# Tuning a minibinder against an inovirus Gp2 family protein

The target was an inovirus Gp2 family protein from Enterobacterales, possibly a single domain of it. Its binding site brought together a helix near the start of the chain, a helix near the end, and neighboring loops.

Target sequence: MVVDQRHEPFNEKYLQRIEGVLCNALQDHPQTTVIRVDLHLPEAGDVGDSIVSDADLSPGLMSRFIDSLKAQIVAYRQRKAREGKRCHRSSVRYVWVLEQPELGGKKHYHMALFVNTDTFNALGSYGEQGKGLASLVQNAWLSAMNKRDWPEYLTLVHFVDNPLAFLELNKPDFMGKLDALTFRLSYMAKHRTKRYSSAERSFGCSQY

Starting minibinder, 71 residues long: MSPFRIFLMLALEQYDRIMELRARGEVRTEEDFEREVAAAKRRMARAFEERRLELTDKLRALLDRYLGEAR

Predicted structure:
């Protein structure tokens, strides 16, 4: 894996798991779209002065997010089928890390999602009226926190600069794109800003 | 360089070889294609053995998927 050495030292186990997810994603879909997204947690100042957060942050949050995203994709494909449009099947593979900024910043999740490029090759429209991949991810995050009816929480999902990467096994630029992607993903494996504890996982990924 | 990256580099070389043979008209039938895929797999196995790397079942499955794109 090509790494961004500016962020050494890395958790070598996390690097190995990221490569494993890449291998599995390419086995699922020879053309794979990778989405870099940050998932933030609600706090009193984030949603207005009069709103006290009662979001469901109980254990299993990331599993609930992934389950909701998969269900959102199924519903999306059903809507496309009702419109008479072809919509390819997609797996959802993922890597996430929990970050605690060194300067007392708020903890958040860095996430990489892996889906079929034939199904999703763009983020589409955002927000409450959105109909594309970006909206599915936003709605899944709110659903995981039991905040589906609170559109002001949509901003907790932050798509980073240049959030999409495309890996296409049969294209001559594949290796260059792979190296650029793994360089960016290596940031997720840095030891800095990880709080390793038995009470809270720092890393998760799709298996098999 | 990781074994996964080495695998992908070598697999791309095999894919390109099959595509070149097809463009020259040396792969015309399904039998021709299957013969060239088998040869590519043998070359991959030798290349991994020479590097003292294990070509795992997972990597073999990915190789099958990737070479299938040349059909």
């Amino acid at each position: 894996m090509v790494v961004d050495q500016r962020h050494e030292p890395f958790n070598e186990k996390y690097l190995q798991r990221i490569e494993g997810v890449l291998c599995n994603a390419l086995q699922d879909h020879p053309q794979t779209t990778v989405i870099r997204v940050d998932l933030h947690l609600p706090e009193a100042g984030d949603v207005g002065d009069s709103i006290v957060s009662d979001a469901d942050l109980s254990p299993g949050l990331m599993s609930r997010f992934i389950d909701s995203l998969k269900a959102q994709i199924v519903a999306y494909r059903q809507r496309k089928a009702r419109e008479g449009k072809r919509c390819h099947r997609s797996s959802v593979r993922y890597v996430w890390v929990l970050e605690q900024p060194e300067l007392g910043g708020k903890k958040h999740y860095h996430m990489a999602l892996f889906v079929n490029t034939d199904t999703f090759n763009a983020l589409g429209s955002y927000g409450e009226q959105g109909k594309g991949l970006a909206s599915l991810v936003q709605n899944a995050w709110l659903s995981a926190m039991n905040k589906r009816d609170w559109p002001e929480y949509l901003t907790l999902v932050h798509f980073v600069d240049n959030p999409l990467a495309f890996l296409e096994l049969n294209k001559p630029d594949f290796m260059g794109k792979l190296d650029a992607l793994t360089f960016r993903l290596s940031y997720m494996a840095k030891h800095r800003t990880k709080r390793y504890s038995s009470a809270e996982r720092s890393f998760g990924c799709s298996q098999y | 360089m990781s074994p996964f990256r080495i695998f992908l580099m070598l697999a791309l070389e095999q894919y390109d070889r099959i595509m070149e043979l097809r463009a020259r008209g040396e792969v015309r039938t399904e039998e021709d294609f299957e013969r060239e895929v088998a040869a590519a797999k043998r070359r991959m196995a030798r290349a991994f053995e020479e590097r003292r790397l294990e070509l795992t079942d997972k990597l073999r499955a990915l190789l099958d998927r990737y070479l299938g794109e040349a059909r």

Every structure and binding effect here was computed, not measured. Each variant was built on the best design so far, called the template, and compared with it. Mutations always refer to the binder.

## The target's early helix and its surroundings

The first variant was F4E/E69R. In binder helix 1, F4 had rested against target E19, L22 and C23, while E69 in helix 3 had touched target P30. Predicted binding moved downward. No reliable bound arrangement emerged. Placing a negative charge beside the target's E19 may have hurt, but the two mutations could not be judged separately.

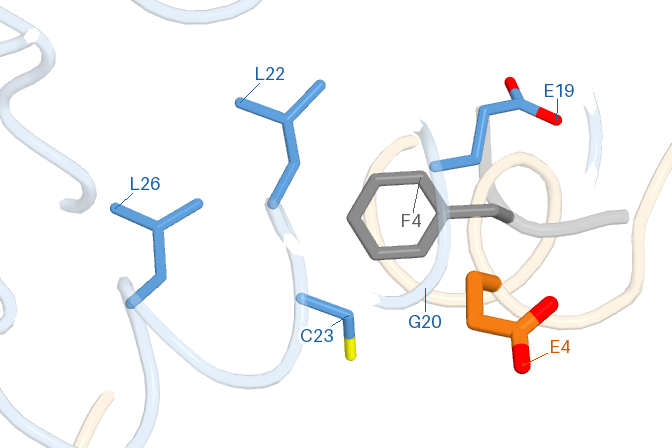
F4E is shown near target E19, G20, L22, C23 and L26, with the old side chain gray, the new one orange and target residues blue. In every panel, a dashed line is a polar contact in that particular model; the text follows the consensus of the predictions, so the two can differ.

F4H changed only the phenylalanine lying on target E19, L22 and C23. The consequence was weaker predicted binding, again without a dependable placement. Histidine kept a ring, but probably one too small and polar for this patch.

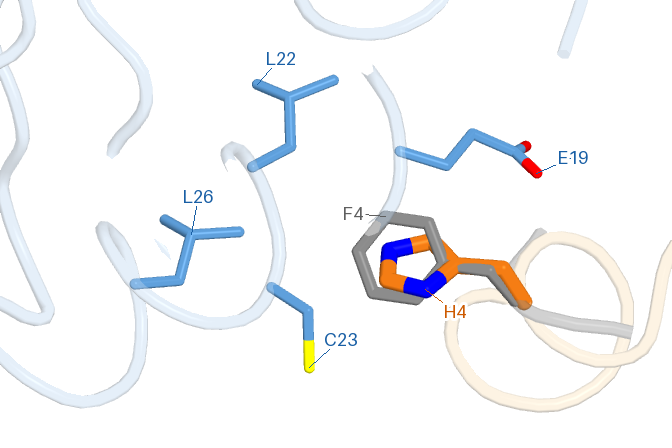
F4H is overlaid on the template's pose, with target E19, L22, C23 and L26.

R65F replaced a helix 3 arginine that had hydrogen-bonded to the backbone of target D28 and leaned on P30. The takeaway was that modelled binding deteriorated. The binder's position became uncertain, though a plausible cause was that a phenylalanine side chain cannot donate that hydrogen bond.

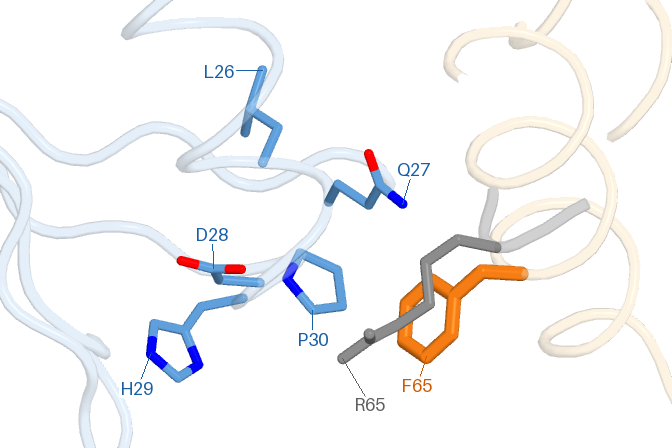
R65F is shown beside target L26 through P30.

L8K/R65T changed the same arginine along with L8, which had packed from helix 1 against target F174 and M175. Expected binding went down, and no convincing complex formed. A charge against greasy residues could have been responsible, as could threonine's short reach.

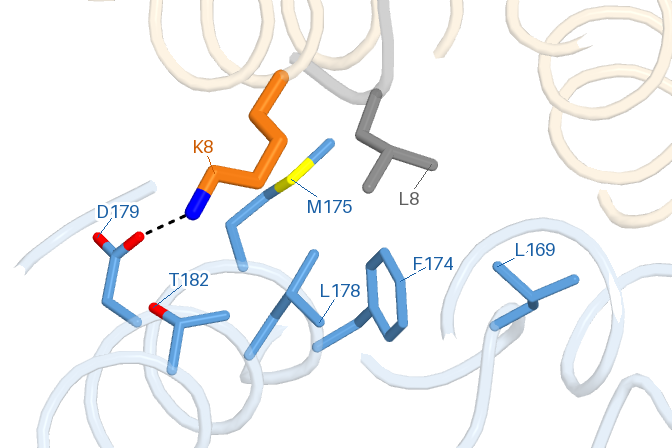
L8K is shown with target L169, F174, M175, L178 and D179.

## Helix 3 and the target's loops

L59F/E69M altered two helix 3 residues: L59 had grazed target C23, and E69 had rested on target P30. The consequence was much stronger predicted binding, and this variant became the template. F59 still only brushed C23, while M69 kept P30 and also reached target L169 and N170. A flexible, nonpolar methionine may have suited those loops better than glutamate, although neither mutation was tested alone.

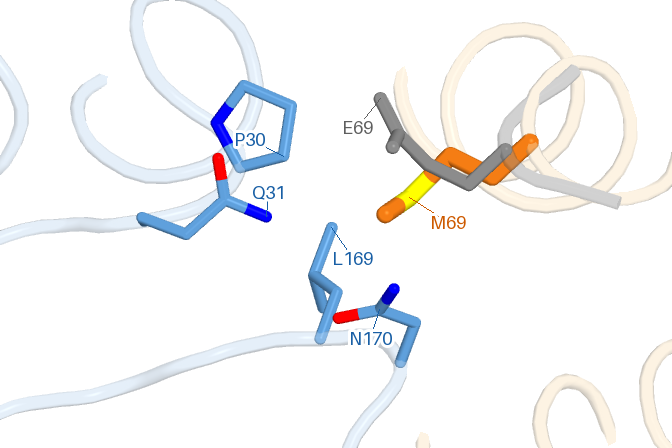
E69M is shown with target P30, Q31, L169 and N170.

Next came R5Q/R65M. In helix 1, R5 had lain against target M175 and formed a salt bridge with D179. R65 had touched target P30 and, in this template, bonded to the backbones of Q27 and D28. The takeaway was a steep loss of predicted binding.

Q5 hydrogen-bonded to target D179 and met M1 through packing and a backbone hydrogen bond. M65 lay against target Q27 and P30 without hydrogen bonds. These contacts apparently could not replace those of the arginines, though either mutation might have dominated.

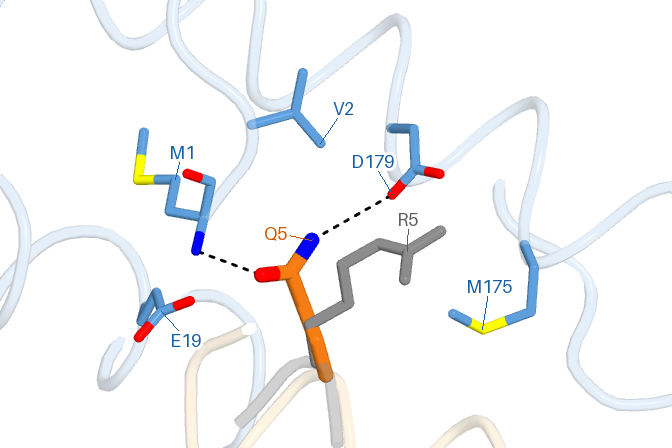
R5Q is shown with target M1, V2, E19, M175 and D179.

Y66I replaced a helix 3 tyrosine that had packed against target L169 and hydrogen-bonded to its backbone. Computed binding moved sharply upward, so Y66I joined L59F/E69M in the template.

I66 kept the packing without the hydrogen bond. Elsewhere, binder L12 gained contact with target L169, F174 and M175, while binder L8 left M175 and binder M69 left P30. The smaller side chain may have let helix 1 settle against the hydrophobic patch, a reminder that a mutation can act through other residues.

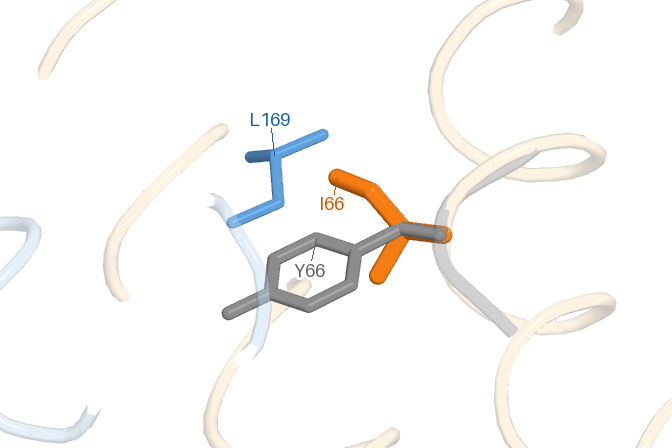
Y66I is shown beside target L169.

## The binder's N-terminus and the hydrophobic center

S2I changed a serine in the binder's opening loop that had hydrogen-bonded to target E19 and the backbone of M1. As a consequence, predicted binding weakened. I2 made only glancing contact with M1, suggesting that the serine hydroxyl had helped secure this end.

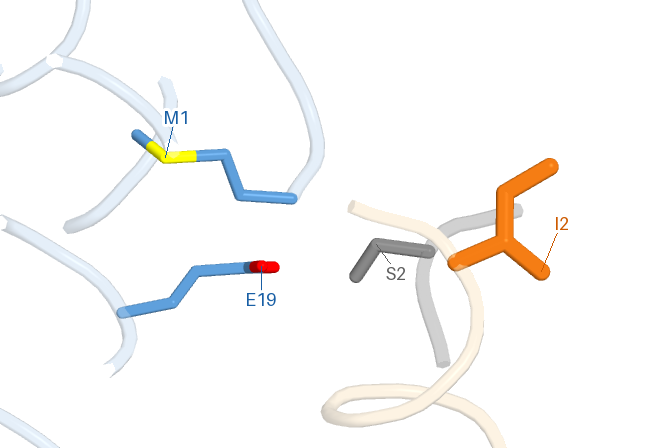
S2I is shown with target M1 and E19.

F59W enlarged a helix 3 ring that by now sat against target C23. The takeaway was that modelled binding held about steady, and the template kept F59. W59 only skimmed C23, and binder L62 lost contact with target Q27. The extra bulk seemed to be tolerated without finding anything useful to cover.

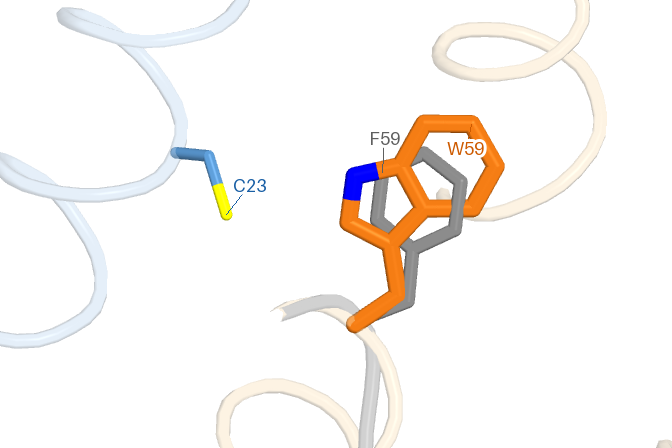
F59W is shown beside target C23.

L8Y replaced the helix 1 leucine resting on target F174. Predicted binding turned sharply downward. Yet Y8 reached target C23, L26, L169, F174 and L178, and binder F4 gained L178, while binder L62 lost L26. Tyrosine may have crowded its neighbors or buried its hydroxyl without a partner. Touching more of the target did not mean fitting it better.

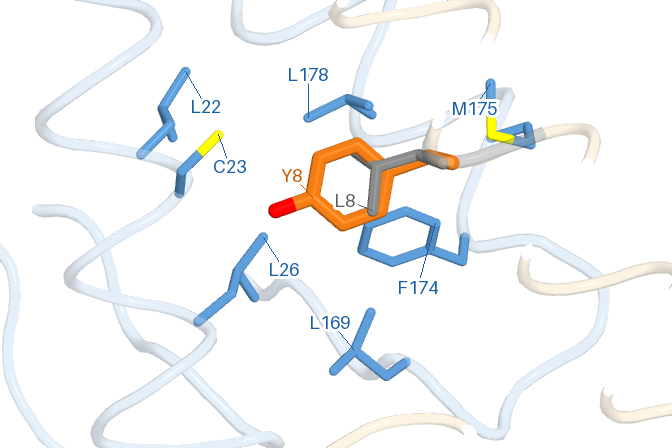
L8Y is shown among target C23, L26, L169, F174 and L178.

## Polar contacts around the rim

S2M/Y15H changed the serine bonded to target M1 and E19, plus a helix 1 tyrosine that had leaned on target N170. The consequence was weaker expected binding. M2 scarcely met M1 and E19, H15 had no lasting target contact, and binder L12 lost target L169. The result echoed S2I, though losing the tyrosine's packing could also have contributed.

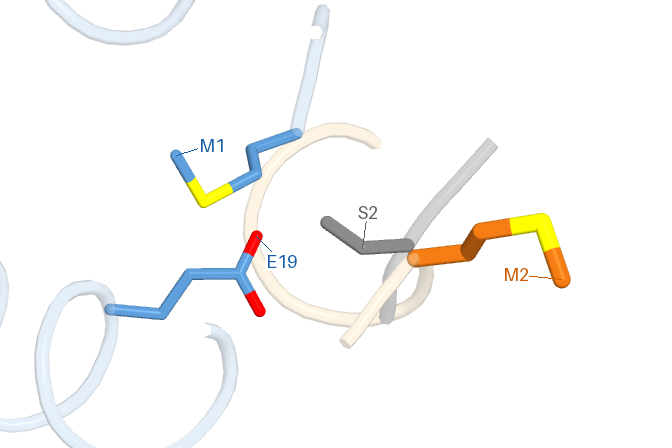
S2M is shown with target M1 and E19.

R65K swapped the arginine that had touched target P30 and bonded to the backbones of Q27 and D28. The takeaway was little change in predicted binding, and R65 stayed. K65 retained P30 and the Q27 hydrogen bond. Together with the phenylalanine, threonine and methionine variants, this suggested that a long, positively charged donor mattered more than the particular bond to D28.

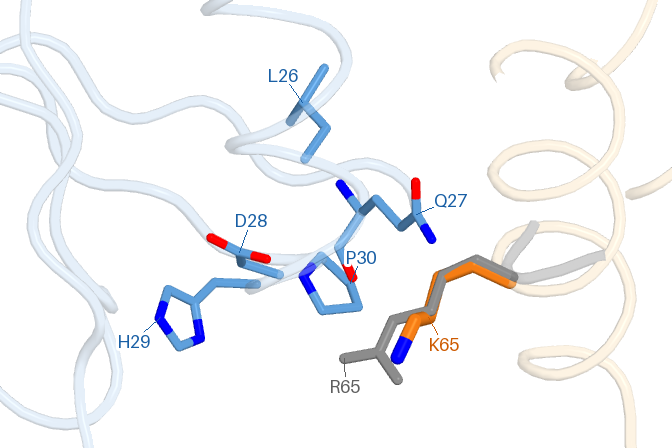
R65K is shown beside target L26 through P30.

## Where helices 1 and 3 met the target's helices

F4I returned to the ring lying on target E19, L22 and C23. Computed binding headed far downward. I4 touched the same residues, while binder L8 gained target L26 and binder Y15 lost target N170. Those contacts did not readily explain so large a drop. Perhaps a branched side chain filled the space less well than a flat ring.

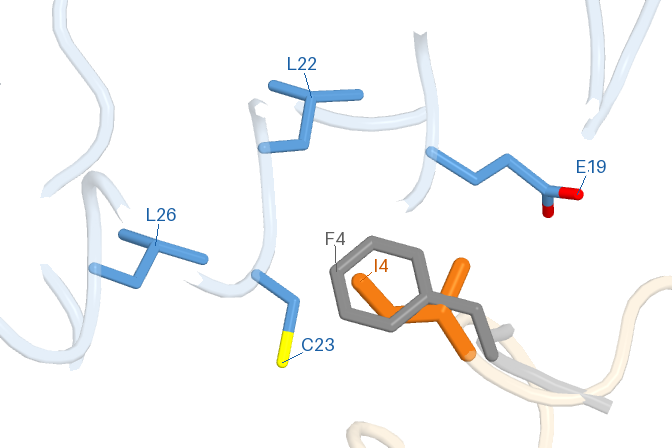
F4I is shown with target E19, L22, C23 and L26.

M9Y/L62F put an aromatic residue on each of helices 1 and 3. M9 had only brushed target M175 in this template, whereas L62 had nestled against target C23, L26 and Q27. The consequence was a decline in predicted binding. Y9 remained marginal, and F62 added target L169 to the leucine's contacts as binder I66 lost it. The ring may have displaced its neighbor, but a cost from M9Y could not be excluded.

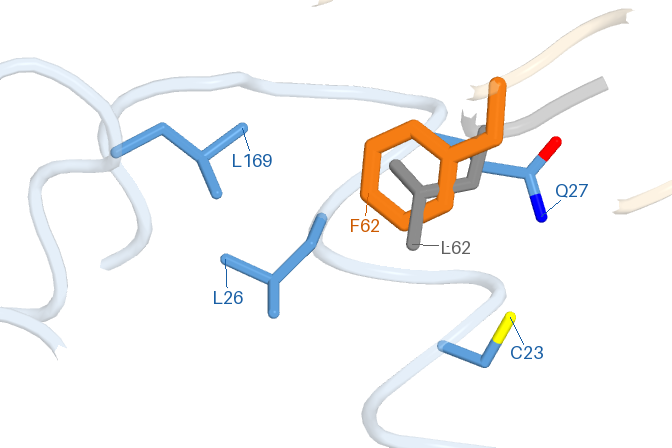
L62F is shown with target C23, L26, Q27 and L169.

S2H/K58H changed the serine bonded to target M1 and E19, and a helix 3 lysine that had lightly touched target G20, C23, N24 and Q27. The takeaway was that modelled binding deteriorated greatly.

The binder sat differently on the target. H2 kept the backbone bond to target M1 and packed against M1 and V2, but lost the E19 bond. H58 bonded to E19 instead and touched target Q16. The shifted arrangement probably fit less well, though neither histidine could be singled out.

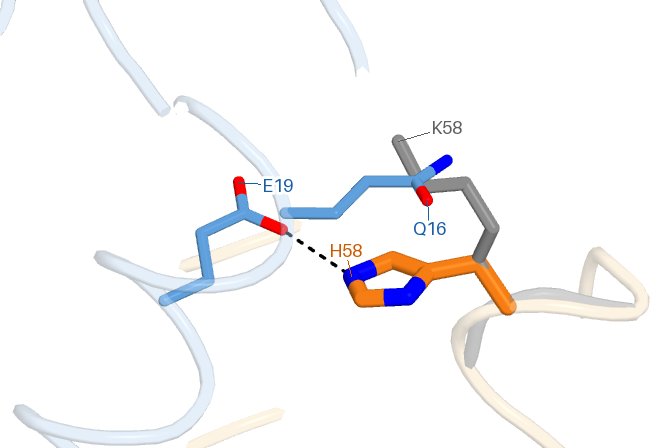
K58H is shown with target Q16 and E19, with the template overlaid on the new pose.

M9E put a charge where methionine had grazed target M175. Predicted binding moved in neither direction to speak of, and the template kept M9. E9 touched M175 just as lightly, so this position probably contributed little to the interface.

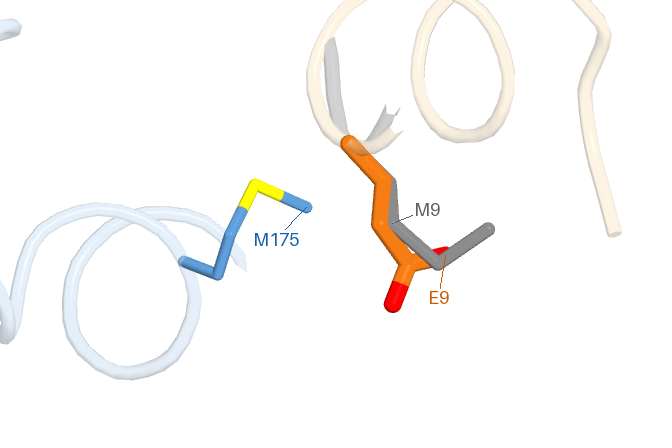
M9E is shown beside target M175.

L62V shortened the leucine set against target C23, L26 and Q27. The consequence was weaker computed binding. V62 kept only Q27, although binder K58 gained target N24 and binder A61 gained Q27. Those additions at polar residues apparently did not make up for the lost hydrophobic packing.

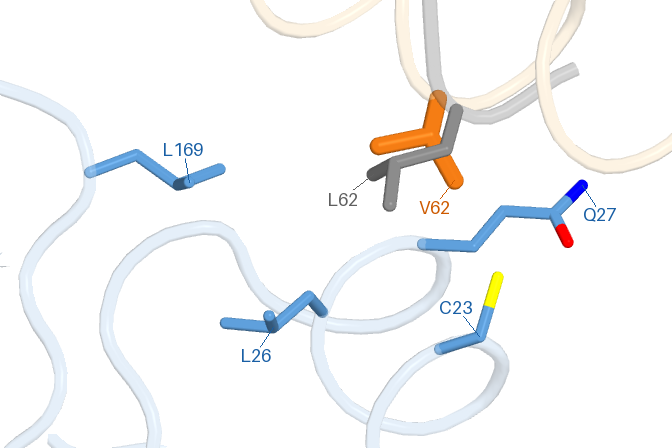
L62V is shown with target C23, L26, Q27 and L169.

## The whole interface

The best design of the series carried L59F/Y66I/E69M. It was predicted to bind far better than the start, with a confidently modelled interface.

Final sequence: MSPFRIFLMLALEQYDRIMELRARGEVRTEEDFEREVAAAKRRMARAFEERRLELTDKFRALLDRILGMAR

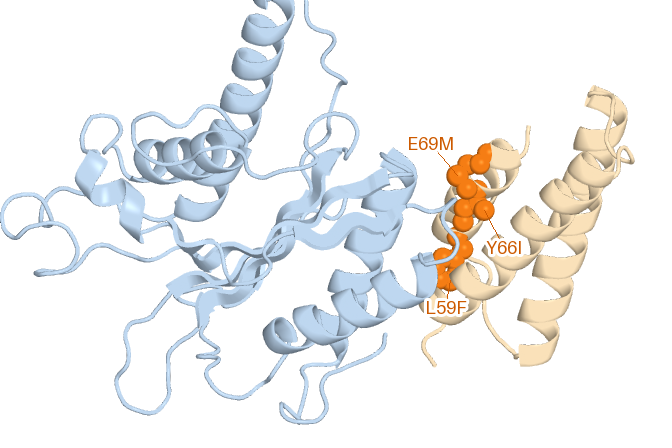
The final complex is shown with the target pale blue, the binder pale orange and the side chains of L59F/Y66I/E69M as orange spheres.

The predictions favored a hydrophobic center with closely fitted side chains. On the binder, that meant phenylalanine at 4 and leucine at 62 against the target's early helix, and leucines at 8 and 12 against the patch around target F174. Near target L169, they favored isoleucine over tyrosine at 66. Binder F59 and M69 were supported only as a pair.

Around that center, the preferred designs kept a small hydrogen-bonding serine at binder position 2 and arginine or lysine at 65. They also kept binder R5 paired with target D179 and binder Y15 on target N170, although neither was changed alone. Position 9 accepted glutamate, and position 59 accepted tryptophan.

The predictions argued against polar or branched replacements at binder position 4, nonpolar residues at 2 or 65, tyrosine at 8 and a shorter side chain at 62. With less certainty, they also disfavored a charge at 8 and a ring at 62. In the center of this site, matching the available space appeared to matter more than adding contacts.